The target is RNA 2',3'-cyclic phosphodiesterase from Parashewanella.

Target sequence: MTDIAKRRRIFIGIMCPDDVWQPWQQRVAALGYAPLLEQPHITLAFLGGLTNDELTQVITVLNRIQPQTFVQNVAGGGYFSLKRQTILWAKVASSIHLSTLREQILTALQPINLQFETKFVPHISLVRAKSLPRVDCEKFVSQVNDLTFDFTVDGFGIYESMPINTHPRYQLVDKISLK

Starting minibinder: MLTNDERYERLIAFLREKLRESKNEKAREALSEAIQIFWLFWREDVDIENAIDFILEHGDEYARKYVYYFKKNKLNR

Folding the sequences together gives this model.
């Protein structure tokens, strides 16, 4: 390369269906909180910043796996609370199928000498706020505790996370269909 | 000026260097855990200063030492 290559922010993920979020949006709106983030998704692996050569290798190895389609449940919510930032999320139910898919991905990535996140904490980020007191985070949890949906996971994608105010915020680089 | 992503990359690289250099098992464990927490916060687009403050308040002494040094000397360079 004649210039220093820009590193691209990459994650492997499953986009949720658009039509399942109306009840969550209604409950969040009733609380007066910010609207739901665009493109709600499950992150299977966050790879951080990759060069174009690294991304090409990721695309190649992930297209070789043949994972199986399954049904995933989402039910209720939770939150991450930091001093100046709060993230409200939908809870991804425990699933051997989801864990198996992630393990297939990590195994396929092993020959690529990448450094990335290895801990799996599946969730779907819905609301980003500057700061919410714990009582308001608990109101969110209470309000969405009875909400649930299933969806078919029939693919996953390699996504680039674009700069803030880019639409769509997460741009599909490559899609891998499940069998 | 460094972006949030560039700052996370530099912080994680710094901590991995300290992990590789450390022979103390408790320090290695603390550094390894802190690195995974920074990956999580980075994934969630958490502002790096908030992530640093979280570790300085809640993290193990071995990790807090290096994270504090990074905040004071390397975060904005």
């Amino acid at each position: 390369m004649t210039d220093i290559a820009k590193r691209r922010r990459i994650f492997i993920g499953i986009m949720c269906p658009d039509d399942v979020w109306q009840p969550w949006q209604q409950r969040v709106a009733a609380l007066g909180y910010a609207p739901l983030l665009e493109q709600p998704h499950i992150t299977l692996a966050f790879l951080g910043g990759l060069t174009n050569d690294e991304l090409t290798q990721v695309i190649t190895v992930l297209n070789r796996i043949q994972p199986q389609t399954f049904v995933q449940n989402v039910a209720g919510g939770g939150y991450f609370s930091l001093k100046r930032q709060t993230i409200l999320w939908a809870k991804v139910a425990s699933s051997i199928h989801l864990s198996t898919l992630r393990e297939q991905i990590l195994t396929a990535l092993q020959p690529i000498n990448l450094q990335f996140e290895t801990k799996f904490v599946p969730h779907i980020s819905l609301v980003r706020a500057k700061s919410l007191p714990r009582v308001d985070c608990e109101k969110f949890v209470s309000q969405v505790n009875d909400l649930t949906f299933d969806f078919t996971v029939d693919g996953f994608g390699i996504y680039e996370s674009m700069p803030i105010n880019t639409h769509p915020r997460y741009q599909l680089v490559d899609k891998i269909s499940l069998k | 000026m460094l972006t949030n992503d560039e700052r996370y990359e530099r912080l994680i690289a710094f901590l991995r260097e300290k992990l590789r250099e450390s022979k103390n098992e408790k320090a290695r464990e603390a550094l390894s855990e802190a690195i995974q927490i920074f990956w999580l916060f980075w994934r969630e687009d958490v502002d790096i200063e908030n992530a640093i403050d979280f570790i300085l308040e809640h993290g193990d002494e071995y990790a807090r030492k290096y994270v504090y040094y990074f905040k004071k000397n390397k975060l904005n360079r």

All structures and changes in binding described here are computed predictions, not laboratory measurements.

## Position 39

Problem: What does isoleucine in place of Trp39 do in the binder's second helix?

Solution: Predicted affinity falls, so the starting design remains our reference. Tryptophan lies against the target's Phe46, Leu47, Gly48, Gln115, Phe116 and Glu117. The smaller isoleucine reaches only Glu117, and the lost packing probably explains the cost.

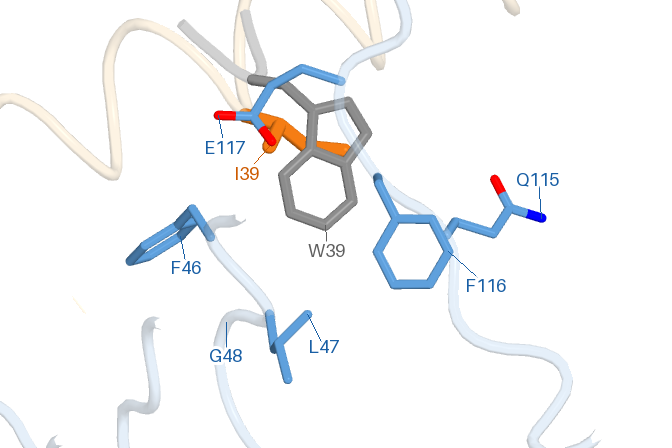
Isoleucine (orange) in place of Trp39 (gray), with target residues in blue, including Phe46 and Glu117. Only one of the repeated predictions is pictured each time, with dashes for its possible hydrogen bonds; the text goes by what most predictions agree on, which may be fewer bonds.

## Positions 9 and 44

Problem: How about lysine in place of Glu9 in the first helix, with phenylalanine in place of Glu44 in the second?

Solution: The calculation strongly disfavors this mutant. Glu9 normally pairs with target Arg7, while Glu44 hydrogen-bonds to target His123 and Ser125. The mutant cannot be placed reliably, so its contacts are unknown.

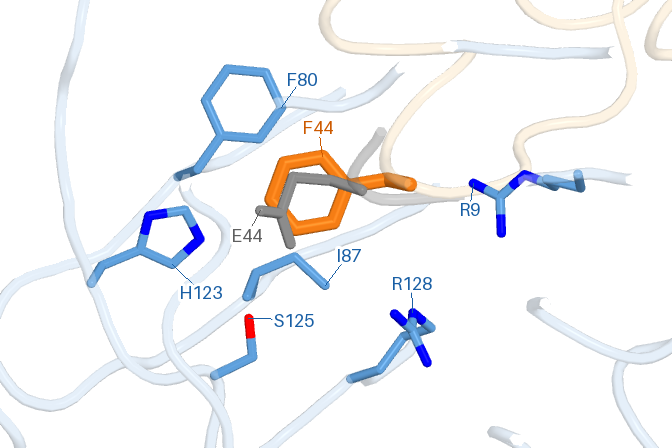
Phenylalanine in place of Glu44, with target Ile87, His123 and Ser125.

## Positions 44 and 50

Problem: What follows from aspartate in place of Glu44, plus histidine in place of Asn50 in the third helix?

Solution: Predicted affinity falls sharply. The shorter acid still reaches target His123 but misses Ser125. Histidine rests against target Arg84 without asparagine's hydrogen bonds to Arg84 and Gln85. Either loss could matter.

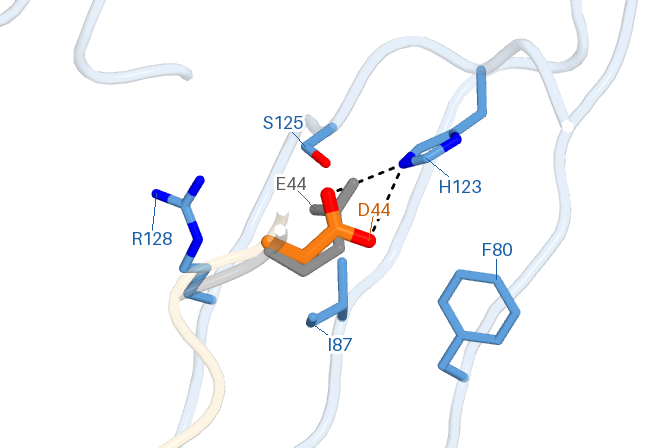
Aspartate in place of Glu44, with target His123 and Ser125.

## Positions 9 and 44 again

Problem: What if we put serine in place of Glu9 and alanine in place of Glu44?

Solution: By the model, binding is much less likely. Serine makes no lasting contact, and alanine only grazes target Ile87 and Arg128. Removing both acids' polar interactions is the likely cause, though their shares cannot be separated.

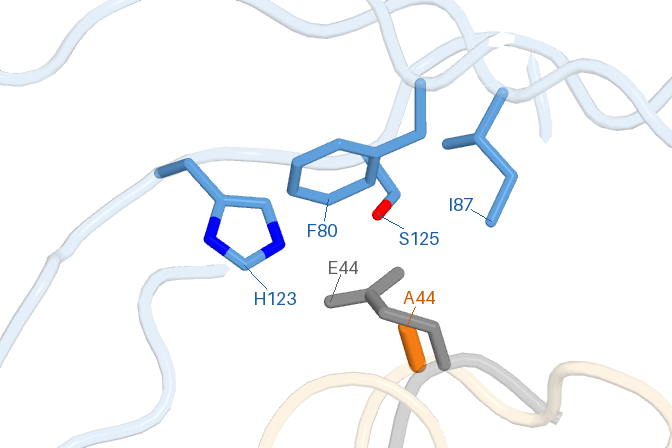
Alanine in place of Glu44, with target Ile87, His123 and Ser125.

## Positions 39 and 50

Problem: How does leucine in place of Trp39 fare alongside aspartate in place of Asn50?

Solution: The pair is disfavored by the calculation. Of tryptophan's target partners, leucine keeps only Phe46. Aspartate forms a salt bridge with target Arg84 but drops the hydrogen bond to Gln85. The new charge pair apparently cannot cover the losses.

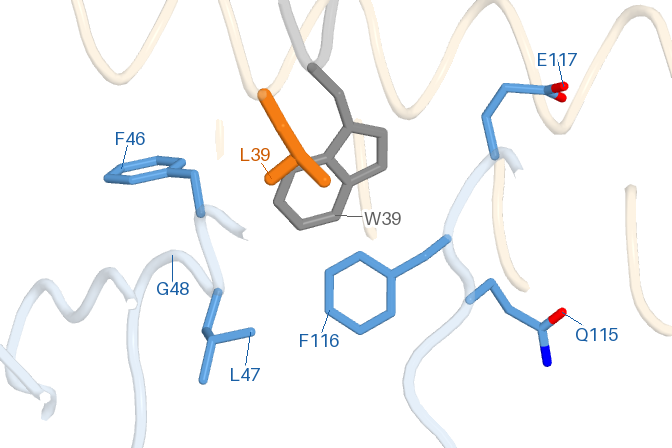
Leucine in place of Trp39, with target Phe46, Gln115 and Glu117.

## Positions 9 and 41

Problem: What happens with arginine in place of Glu9 and, in the second helix, aspartate in place of Phe41?

Solution: Predicted affinity drops steeply, and the binder shifts. Arginine finds backbone hydrogen bonds but brings positive charge close to target Arg7. Aspartate gives up phenylalanine's nonpolar contact with target Leu82. Both plausibly hurt.

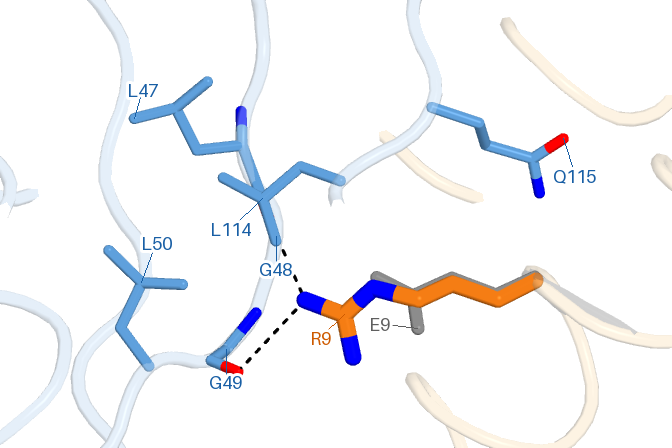
Arginine in place of Glu9, with the old binder overlaid on the new pose, near target Leu47, Gly49 and Gln115.

## Position 47

Problem: Does glutamate in place of Asp47, in the loop after the second helix, matter?

Solution: Predicted affinity is essentially unchanged, and the reference stays. Both residues bond to target Gln85 through their own backbone, which presumably makes side-chain length unimportant.

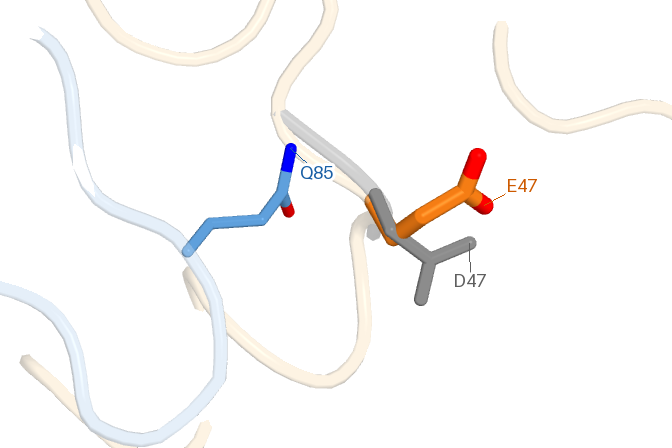
Glutamate in place of Asp47, beside target Gln85.

## Positions 39 and 43

Problem: What if isoleucine in place of Trp39 comes with glutamine in place of Arg43, one helical turn away?

Solution: This mutant is more likely to bind, by the model, and becomes the reference. Isoleucine touches target Phe46. Glutamine keeps arginine's contacts with target Arg9, Thr43 and Phe46 but loses the salt bridge to Glu117, while binder Glu44 gains one to target Arg128.

Since the isoleucine alone is disfavored, glutamine appears responsible in this pairing. Perhaps a neutral residue sits more comfortably near the target's arginines.

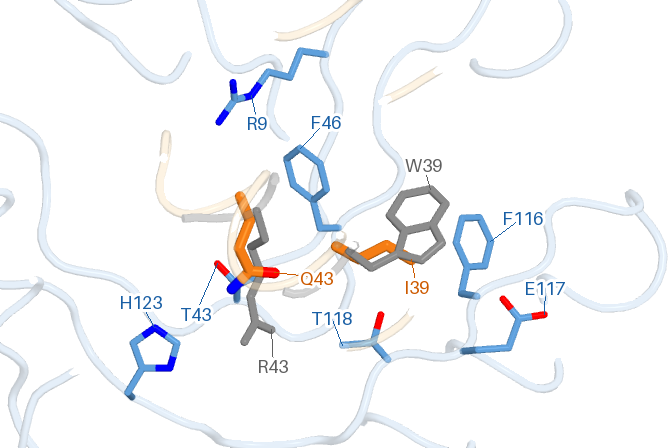
Glutamine in place of Arg43 and isoleucine in place of Trp39, with target Arg9, Thr43, Phe46 and Glu117.

## Position 36

Problem: What should we expect from aspartate in place of Gln36, in the second helix?

Solution: Predicted affinity rises, and this replacement joins the reference. Glutamine bonds to the target backbone at Glu117 and Lys119. Aspartate bonds to it at Thr118 and Lys119, and also to the Thr118 side chain. A short carboxylate seems well matched to this loop's hydrogen-bond donors.

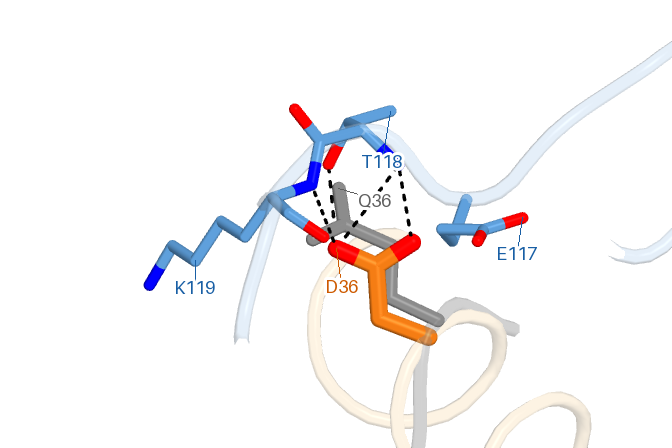
Aspartate in place of Gln36, with target Glu117, Thr118 and Lys119.

## Positions 24 and 45

Problem: In the binder's loops, what do aspartate in place of Asn24 and glycine in place of Asp45 do?

Solution: The calculation heavily disfavors them. Position 24 has no stable target contact either way. Asp45 forms salt bridges with target Arg9, Arg128 and Arg169, whereas glycine merely brushes Arg9, making it the likelier, though unproven, cause.

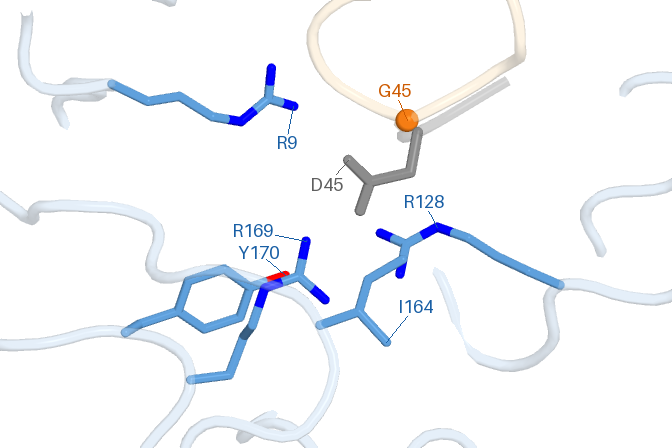
Glycine in place of Asp45, with target Arg9, Arg128 and Arg169.

## Position 50

Problem: How does leucine in place of Asn50 compare with the reference?

Solution: It is less likely to bind, by the model. Leucine still meets target Arg84, but loses Leu82 and cannot reproduce asparagine's hydrogen bond to Gln85. Binder Asp53 also loses its salt bridge to target Arg84.

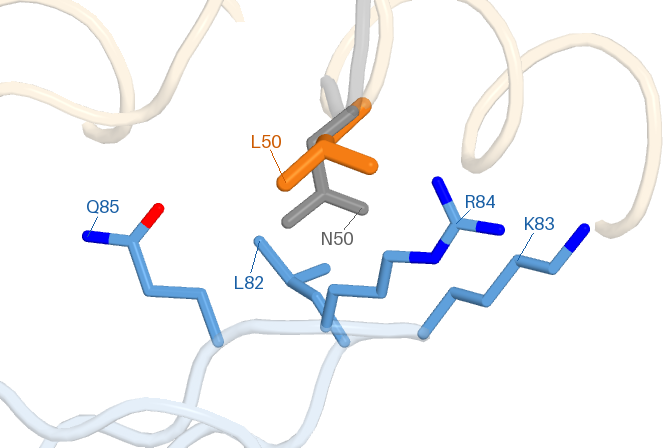
Leucine in place of Asn50, with target Leu82, Arg84 and Gln85.

## Positions 40 and 42

Problem: Within the second helix, what about isoleucine in place of Leu40 and glutamine in place of Trp42?

Solution: Predicted affinity falls. Isoleucine preserves the contact with target Phe80. Glutamine holds target Phe46 but not Gly48, and binder Glu9 loses its bonds to target Arg7 and Gly49. This mutant alone cannot separate the two replacements.

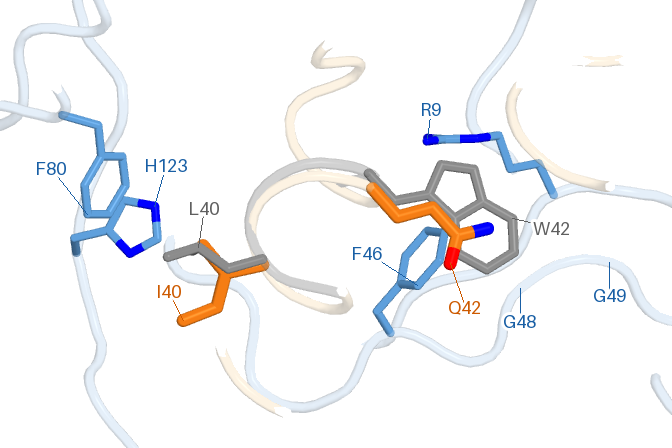
Glutamine in place of Trp42 and isoleucine in place of Leu40, with target Phe46, Gly48 and Phe80.

## Positions 40 and 50

Problem: And isoleucine in place of Leu40 with glutamate in place of Asn50?

Solution: The calculation disfavors the combination. Both positions keep their target partners, so local contacts do not explain it. Losses elsewhere may contribute, including the salt bridge from binder Asp45 to target Arg128.

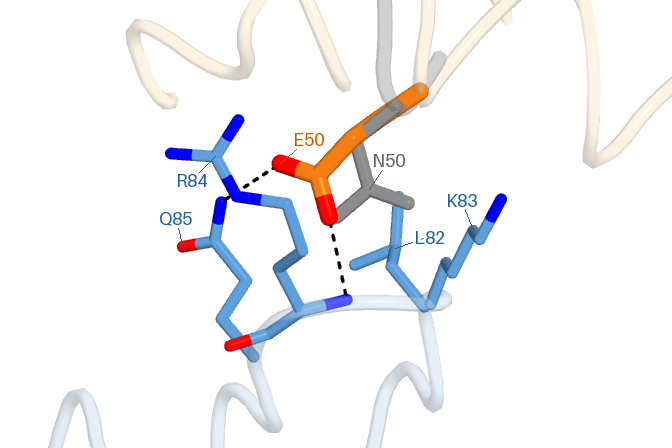
Glutamate in place of Asn50, with target Leu82, Arg84 and Gln85.

## Position 9

Problem: What is the effect of leucine in place of Glu9?

Solution: The model finds binding less likely. Leucine only skims target Arg7, losing both that salt bridge and the hydrogen bond to the target's Gly49 backbone. This suggests the acid contributes in its own right.

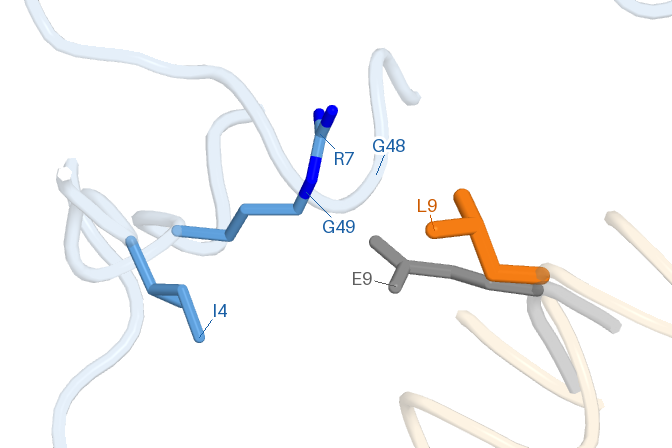
Leucine in place of Glu9, with target Arg7 and Gly49.

## Position 42

Problem: What does glutamine in place of Trp42 do by itself?

Solution: Predicted affinity falls. This position's backbone still bonds to target Arg9, but packing against target Gly48 disappears again, as does binder Glu9's salt bridge. The broad ring probably both covers this surface and steadies neighboring contacts.

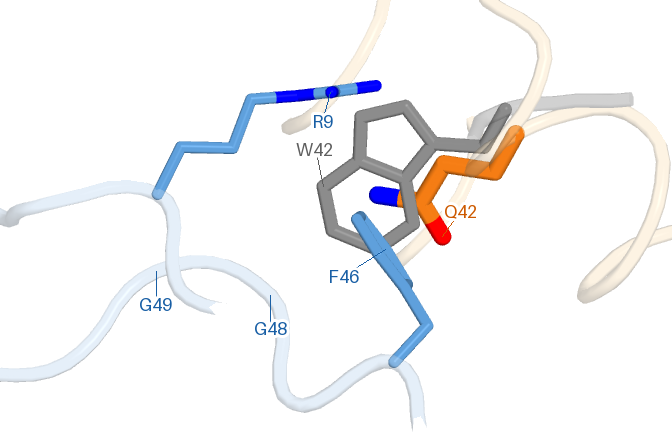
Glutamine in place of Trp42, with target Arg9, Phe46 and Gly48.

## Position 40

Problem: How does glutamate in place of Leu40 fare?

Solution: It is far less likely to bind, by the model. Leucine rests on target Phe80, whereas glutamate hardly reaches Phe80 or His123. The likely cost is lost nonpolar packing and a poorly partnered charge.

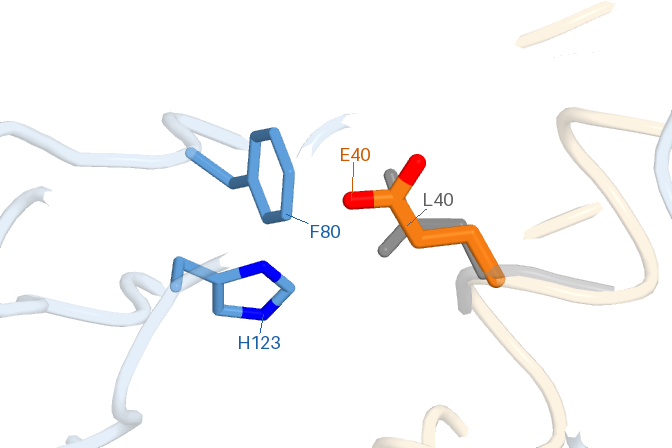
Glutamate in place of Leu40, with target Phe80 and His123.

## What the target wants

The best design carries aspartate in place of Gln36, isoleucine in place of Trp39 and glutamine in place of Arg43. Its interface is confidently modelled, and its predicted affinity is far above that of the start.

Final sequence: MLTNDERYERLIAFLREKLRESKNEKAREALSEAIDIFILFWQEDVDIENAIDFILEHGDEYARKYVYYFKKNKLNR

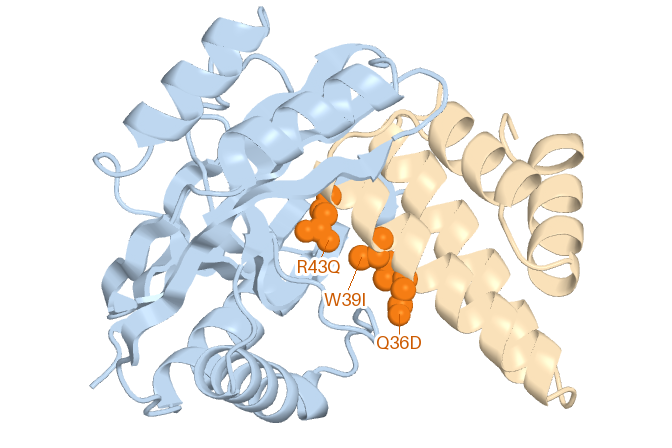
The final complex, with the target pale blue, the binder pale orange and the replaced side chains as orange spheres.

The predictions favor binder acids facing the target's arginines and hydrogen-bond donors: Glu9 at target Arg7, Asp36 at the target's Thr118 loop, Glu44 at target His123, Ser125 and Arg128, and Asp45 among target Arg9, Arg128 and Arg169. They also favor nonpolar packing, with Leu40 on target Phe80, Phe41 on target Leu82, and Trp42 across target Phe46 and Gly48. The evidence for binder positions 41, 44 and 45 comes only from paired replacements.

Neutral amides are preferred at binder positions 43 and 50, and Ile39 is favored only in company with Gln43. Position 47 accepts either acid. By these calculations, a binder should avoid stripping away the interface acids, bringing positive charge near target Arg7, or putting polar side chains at the nonpolar contacts.